# Side-chain swaps in a minibinder against a Pseudomonadota cupin

The target is a cupin from Pseudomonadota.

Target sequence: MTVGLPPIQRVVTGHNANGRACFVSEDVAEPQLVPTGDANFLLLWTTATVPADNNDETDGRARDVGTTLKGGSAFRIVDMLPGGESPFHRTNSIDYGIVLDGEIELELEDGRRTTVRKHGVIIQRGTNHLWRNTTDKPCRIAFILIEAPAYRHNGLPLDEAKPEQVDSRYGEEPIK

Starting binder: MSKPLSDEELEAYEEALRTLSNETLLRRYRNFAEFYGLPEEPFDPDDPDFTDEVVEFFKDFAAENPDDNDFALLEMI

The predicted pose of the binder on its target:
Amino acid sequence: MTVGLPPIQRVVTGHNANGRACFVSEDVAEPQLVPTGDANFLLLWTTATVPADNNDETDGRARDVGTTLKGGSAFRIVDMLPGGESPFHRTNSIDYGIVLDGEIELELEDGRRTTVRKHGVIIQRGTNHLWRNTTDKPCRIAFILIEAPAYRHNGLPLDEAKPEQVDSRYGEEPIK
Amino acid sequence: MSKPLSDEELEAYEEALRTLSNETLLRRYRNFAEFYGLPEEPFDPDDPDFTDEVVEFFKDFAAENPDDNDFALLEMI
């Protein structure tokens, strides 16, 4: 049995023609089911750069982004559904996660895992990981991903994009 | 606005999918087929090619459907 979570109120501020602080949008958005059935996702905002440029007039809600935005940041709500599980993976980012409702298991390498409960926070520093919801309720997490250079082990990057990275615990390049 | 995945992104996605159990891969396919109205033809979990076939299905779908490929990237947060 799945209990849905409420839509997300989103308030975006900016400046009007007189340079005064104002609300440029106020909407209610609903996270959308990923077709594999593991999660609902909602993109809230993006920045094209880090540091962010508040003079950028591009609508940060509408950028076409992957997990991260190269050079920038992405802010999402994710509802990990009951029994949902991500693949094991790494991103070139620093990630801030805040559990708004429910709880989630975070698994790193070598069977290292922890449960993060409502009001718990995650700081993910480019580590290989997966998320697992072992409960019968959704877990709502706010994620902010900020692009970062790949973590380097012995000078070699542990890169999300390397085709030979079958086991990221030990590096990204095959032995030649 | 959606864009095609690069070869590197598709390879990373394939490697990530191969970290999933066959039970999870099958569940994901069933949900996916229901969502898109695809054929219910089952992959056979006893087939030695099962993992390759399901992983290739998802990789090919993501590559062939640039307007519907966000699932390949968003699931790797």

Every structure and every effect on binding described here is a computed prediction, not a measurement.

## Y36V/F71V

The modelled interface deteriorates sharply. In the starting design, our first baseline, Y36 in helix 2 and F71 in the C-terminal loop both lie against the target's P35. With two valines, the binder has no reliable placement. Aromatic rings make good partners for proline, and valine is probably too short to cover it.

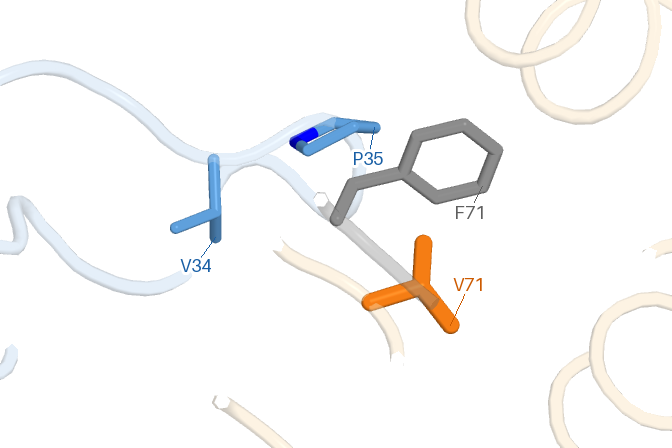
F71V near target V34 and P35, with the old side chain gray, the new one orange and target residues blue. Throughout, dashed lines are the polar contacts of just the one model drawn; only those that persist from model to model count as bonds in the text.

## E75L/M76E

This pair of C-terminal swaps is expected to reduce affinity. Binder E75 gives up its contacts with target V34 and T36, including a hydrogen bond to T36, and the leucine sits against H89. Binder position 76 trades its hold on H89 for a salt bridge with the target's R76. The new charge pair apparently cannot make up for the rearranged tail.

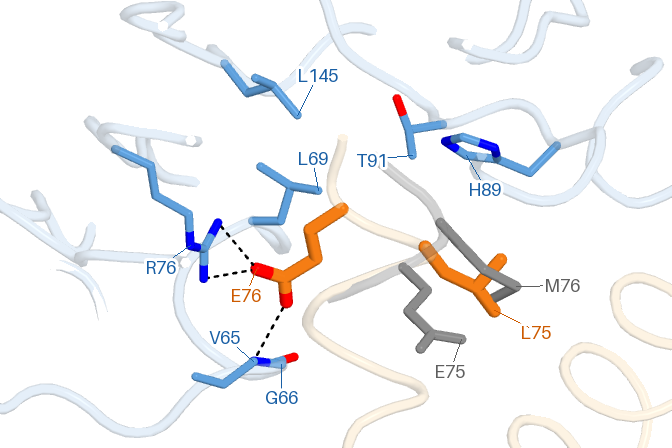
M76E and E75L near target R76 and H89, with the old binder laid onto the new pose.

## M1Q/R27M

The predicted loss is large, and the variant finds no dependable pose. Binder M1 only grazes target D64, whereas R27 in helix 2 forms a salt bridge with target D38. Neutral methionine cannot pair with that carboxylate, which makes R27M the likelier culprit, though it is not tested alone.

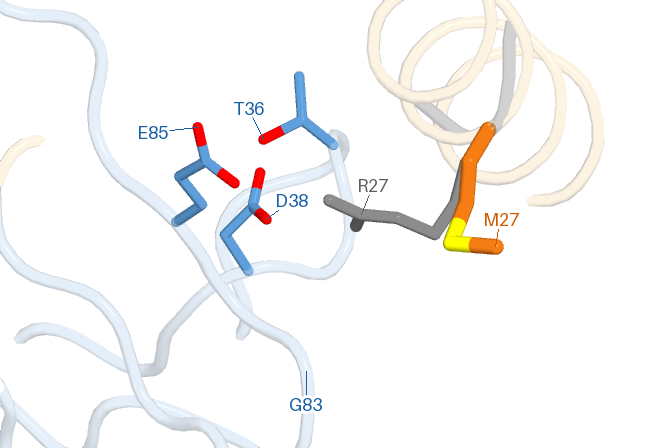
R27M near target T36 and D38, with the variant laid onto the earlier design's pose.

## A12H/E75L

These swaps are expected to hurt. In helix 1, H12 firms up alanine's marginal contact with target A161. Binder L75 keeps V34 and T36, reaches F41 and removes a negative charge near target D38, but it cannot hydrogen-bond to T36. Binder F58 and L73 also lose contact with target T36 and G66, respectively. Those losses may outweigh the added nonpolar contact.

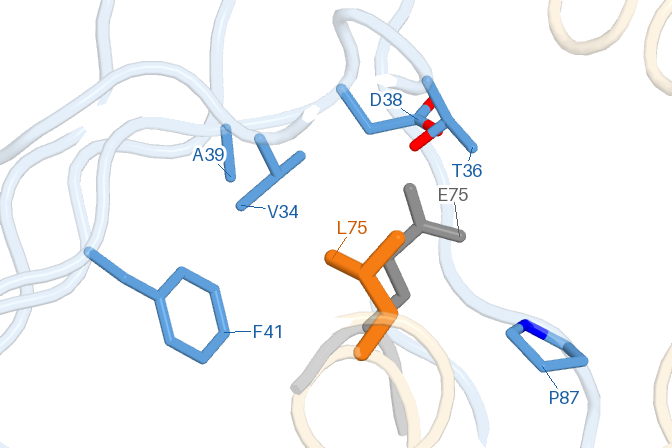
E75L among target V34, T36, D38 and F41.

## L73H/I77T

Predicted affinity is essentially unchanged, so the baseline stays. In the binder's tail, H73 loses leucine's contacts with target G66 and T67. The terminal I77 nestles among target F41, F143 and L145, with backbone hydrogen bonds to H89, H129 and W131, while threonine merely brushes H89 and T91. The contacts do not explain why losing so much costs so little.

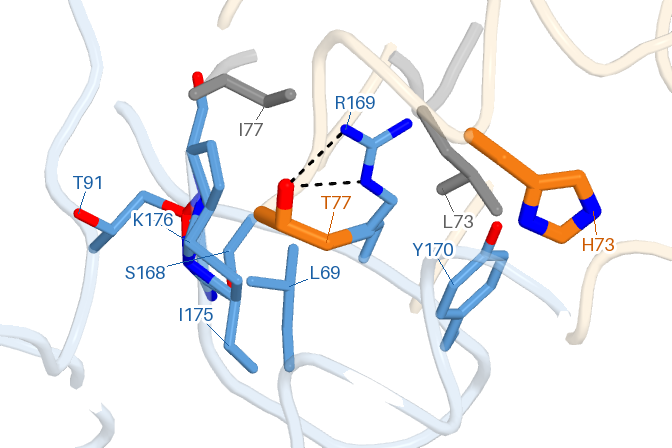
I77T and L73H with target residues including L69, T91 and S168, the old binder laid onto the new pose.

## L20W/I77Y

Here the modelled interface deteriorates badly, leaving no trustworthy pose. Binder L20, in the loop after helix 1, normally rests on target E85 and P87, and I77 occupies the hydrophobic pocket by F41. Both replacements are much bulkier. Since a smaller residue at 77 is tolerated, crowding at one or both sites is a reasonable guess.

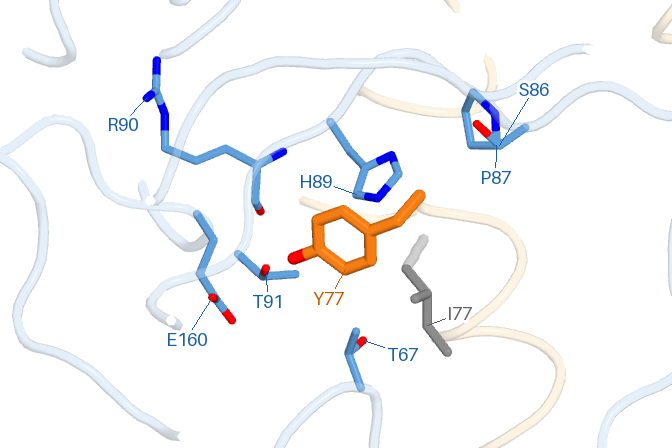
I77Y near target P87, H89 and T91, with the variant laid onto the earlier design's pose.

## E15V/T19S

This helix 1 variant is predicted to bind about as well as the baseline. V15 makes closer contact with target A161 and K162, while a few contacts elsewhere slip. S19 keeps both threonine's contact with target F88 and its hydrogen bond to that backbone, suggesting that a small hydroxyl side chain is enough here.

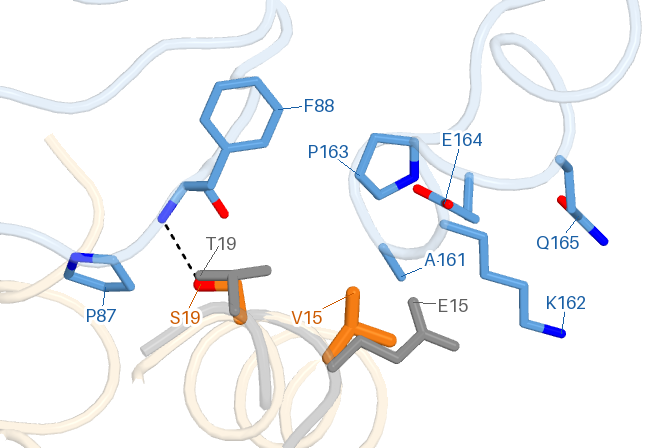
T19S and E15V near target F88, A161 and K162.

## E8M/R28L

Expected affinity falls steeply, and the model cannot place the binder with confidence. Binder E8 has no lasting target contact. R28 in helix 2, however, lies against target T36, forms a salt bridge with D38 and hydrogen-bonds to the E85 backbone. Leucine can make neither polar interaction, so the damage probably comes from there.

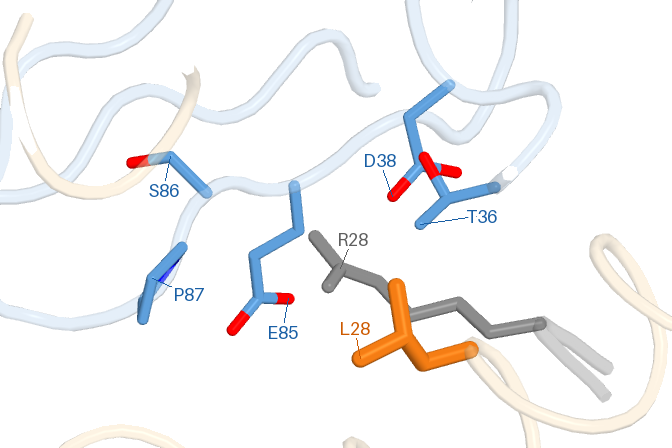
R28L near target T36, D38 and E85.

## T19W/F35I

The two swaps are expected to hurt greatly, with no convincing pose remaining. Tryptophan replaces the binder hydroxyl that bonds to the target's F88 backbone with a large ring system. In helix 2, isoleucine removes one of the aromatic faces around target P35. Either change could be responsible.

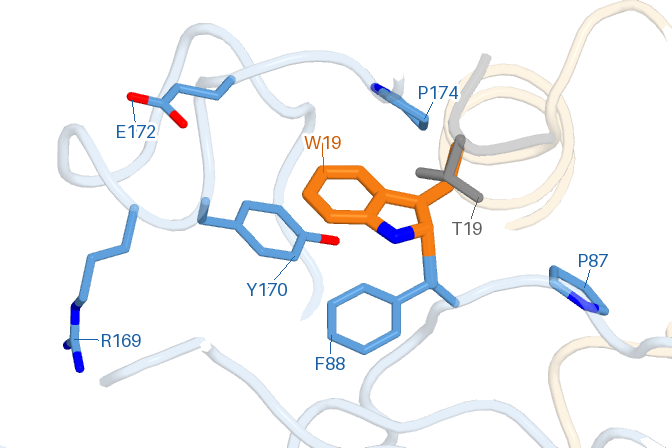
T19W near target P87 and F88.

## T19V/L74F

A large drop in affinity is predicted, and the binder's placement becomes uncertain. Valine matches threonine's shape but cannot hydrogen-bond to the target's F88 backbone, which fits the idea that position 19 needs its hydroxyl. Binder L74 lies against target F41 and R76, though, and a rigid phenyl ring could also crowd that spot.

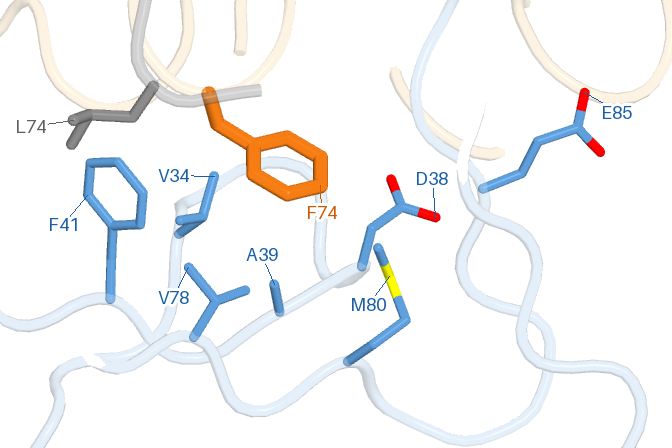
L74F near target V34, F41 and V78.

## R28Y/E75L

The modelled interface improves, and this variant becomes the baseline. Binder Y28 gives up the salt bridge but lays its ring against target T36 and D38 and keeps the hydrogen bond to the E85 backbone. Comparison with leucine suggests that reach and a hydrogen-bond donor matter more here than charge.

Binder L75 only skims target T36, S86 and P87, but the negative charge near D38 is gone. E75L also appears in two variants predicted to bind less well, so Y28 is a tempting explanation, yet neither swap is isolated.

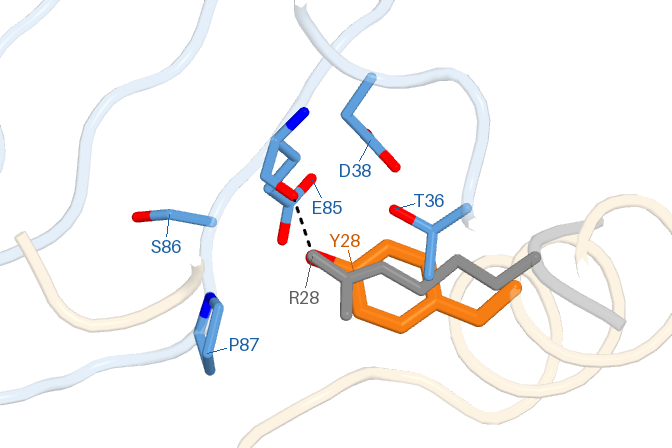
R28Y near target T36, D38 and E85.

## E14L/F32M

This variant is expected to enhance affinity further, and both swaps join the baseline. Position 14 in helix 1 has no stable target contact before or after. In helix 2, M32 keeps its contact and backbone-to-backbone hydrogen bond with target P35, and also reaches T36. Flexible methionine may follow this loop better than a ring does.

The pose also shifts. Binder K3 gains contact with target D64 and E9 gains hydrogen bonds to T68, while binder F71 leaves P35. The benefit may come from this overall repositioning.

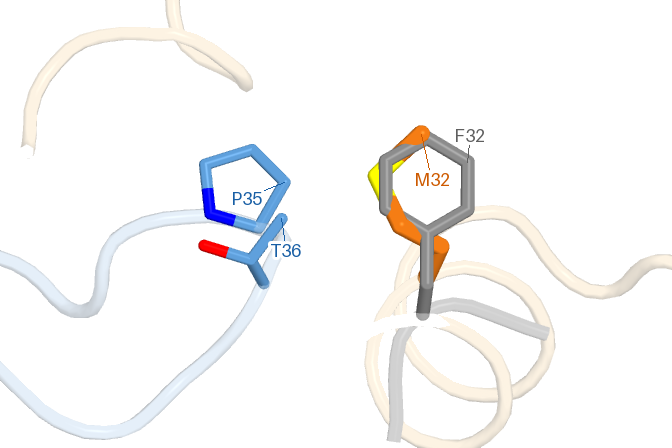
F32M beside target P35 and T36.

## K3H/A16F

Against the updated baseline, these swaps are expected to hurt. Near the binder's N-terminus, H3 keeps lysine's contacts with target D64 and adds a hydrogen bond. F16 in helix 1 spreads from target P87 onto S86, but binder T19 loses F88 and L20 loses P87. The larger ring plausibly wedges those neighbours away from the target loop.

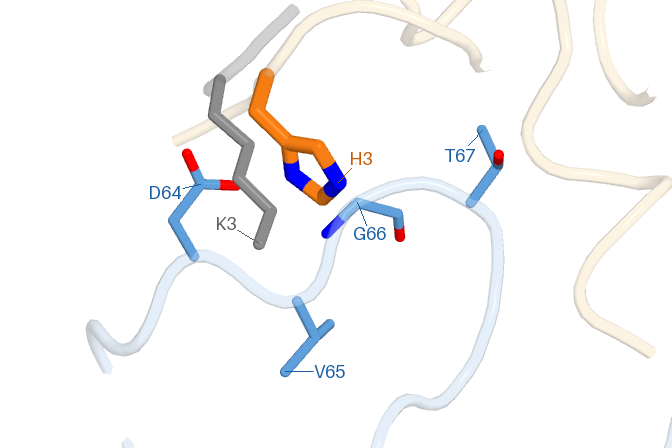
K3H near target D64, V65, G66 and T67.

## Y36F/D70Y

The modelled interface deteriorates. Both binder positions touch target P35 before and after, and binder F71 returns to it as well. The one contact lost is between binder T24 and target E85, which hardly explains the result. More aromatic surface around the proline is evidently no guarantee of a gain.

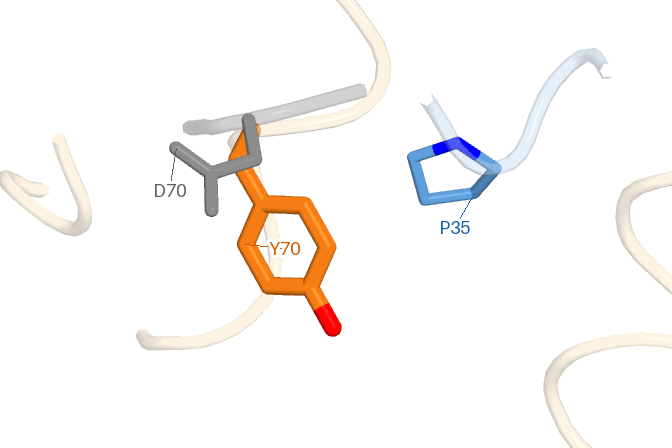
D70Y beside target P35.

## L17F/L20Y

This pair is expected to reduce affinity severely. In helix 1, F17 loses leucine's faint contact with target P87. Binder Y20 still touches P87, but A16 no longer does, and the hydrogen bonds from binder T19 and E9 to the target's F88 and T68 backbones disappear. As with L20W, extra bulk may be unseating helix 1.

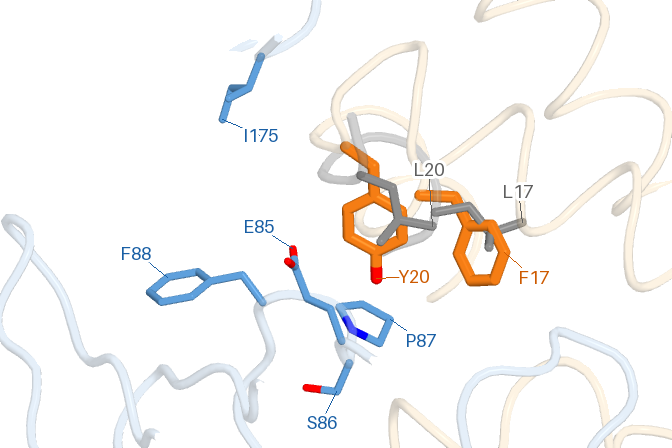
L20Y and L17F near target P87 and F88.

## E9D/L17P

Predicted affinity drops. Binder E9 hydrogen-bonds to the backbones of target T67 and T68 and to the T68 side chain. The shorter aspartate loses these bonds and sits near target E160, another negative charge. P17 still just brushes target P87, but proline may also distort helix 1.

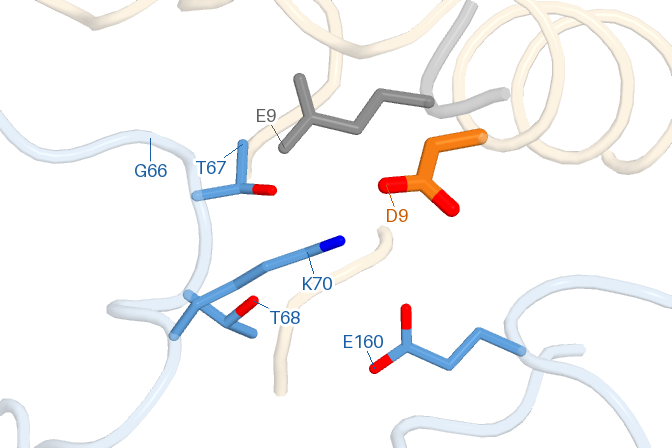
E9D near target T67, T68 and E160.

## What the target wants from a binder

The best design overall is E14L/R28Y/F32M/E75L, with a confidently modelled interface and a large predicted improvement over the start.

Final binder: MSKPLSDEELEAYLEALRTLSNETLLRYYRNMAEFYGLPEEPFDPDDPDFTDEVVEFFKDFAAENPDDNDFALLLMI

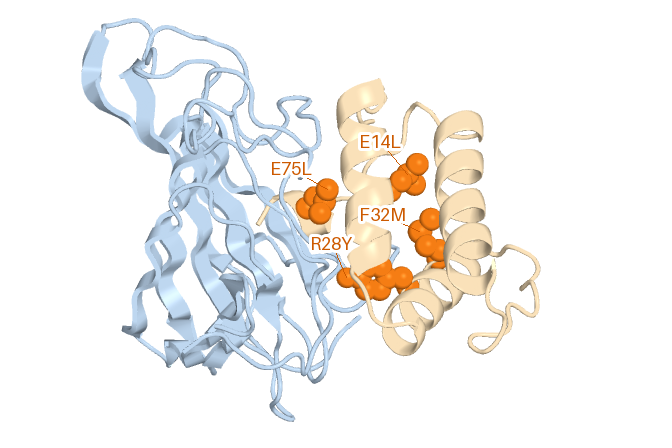
The final complex, with the target pale blue, the binder pale orange and the side chains that differ from the start as orange spheres.

The swaps all come in pairs, so single-position preferences are inferences. Along the target's P35–D38 loop, the predictions favor a positive charge at binder position 27 and a long hydrogen-bond donor such as tyrosine at 28, which also reaches the E85 backbone. They favor methionine at 32 and keeping the aromatics at 35 and 36 against the target's P35.

Against target P87 and F88, they favor alanine at binder position 16, threonine or serine at 19 and leucine at 20. Glutamate at 9 has the length to bond with target T67 and T68.

The best design's tail is aliphatic, with L73, L74 and I77 against target F41, although histidine at 73 with threonine at 77 is tolerated in the starting design.

The predictions argue against crowding target P87 with large rings, stripping the polar groups from binder positions 19, 27 and 28, shrinking the side chains around target P35, or putting proline in helix 1.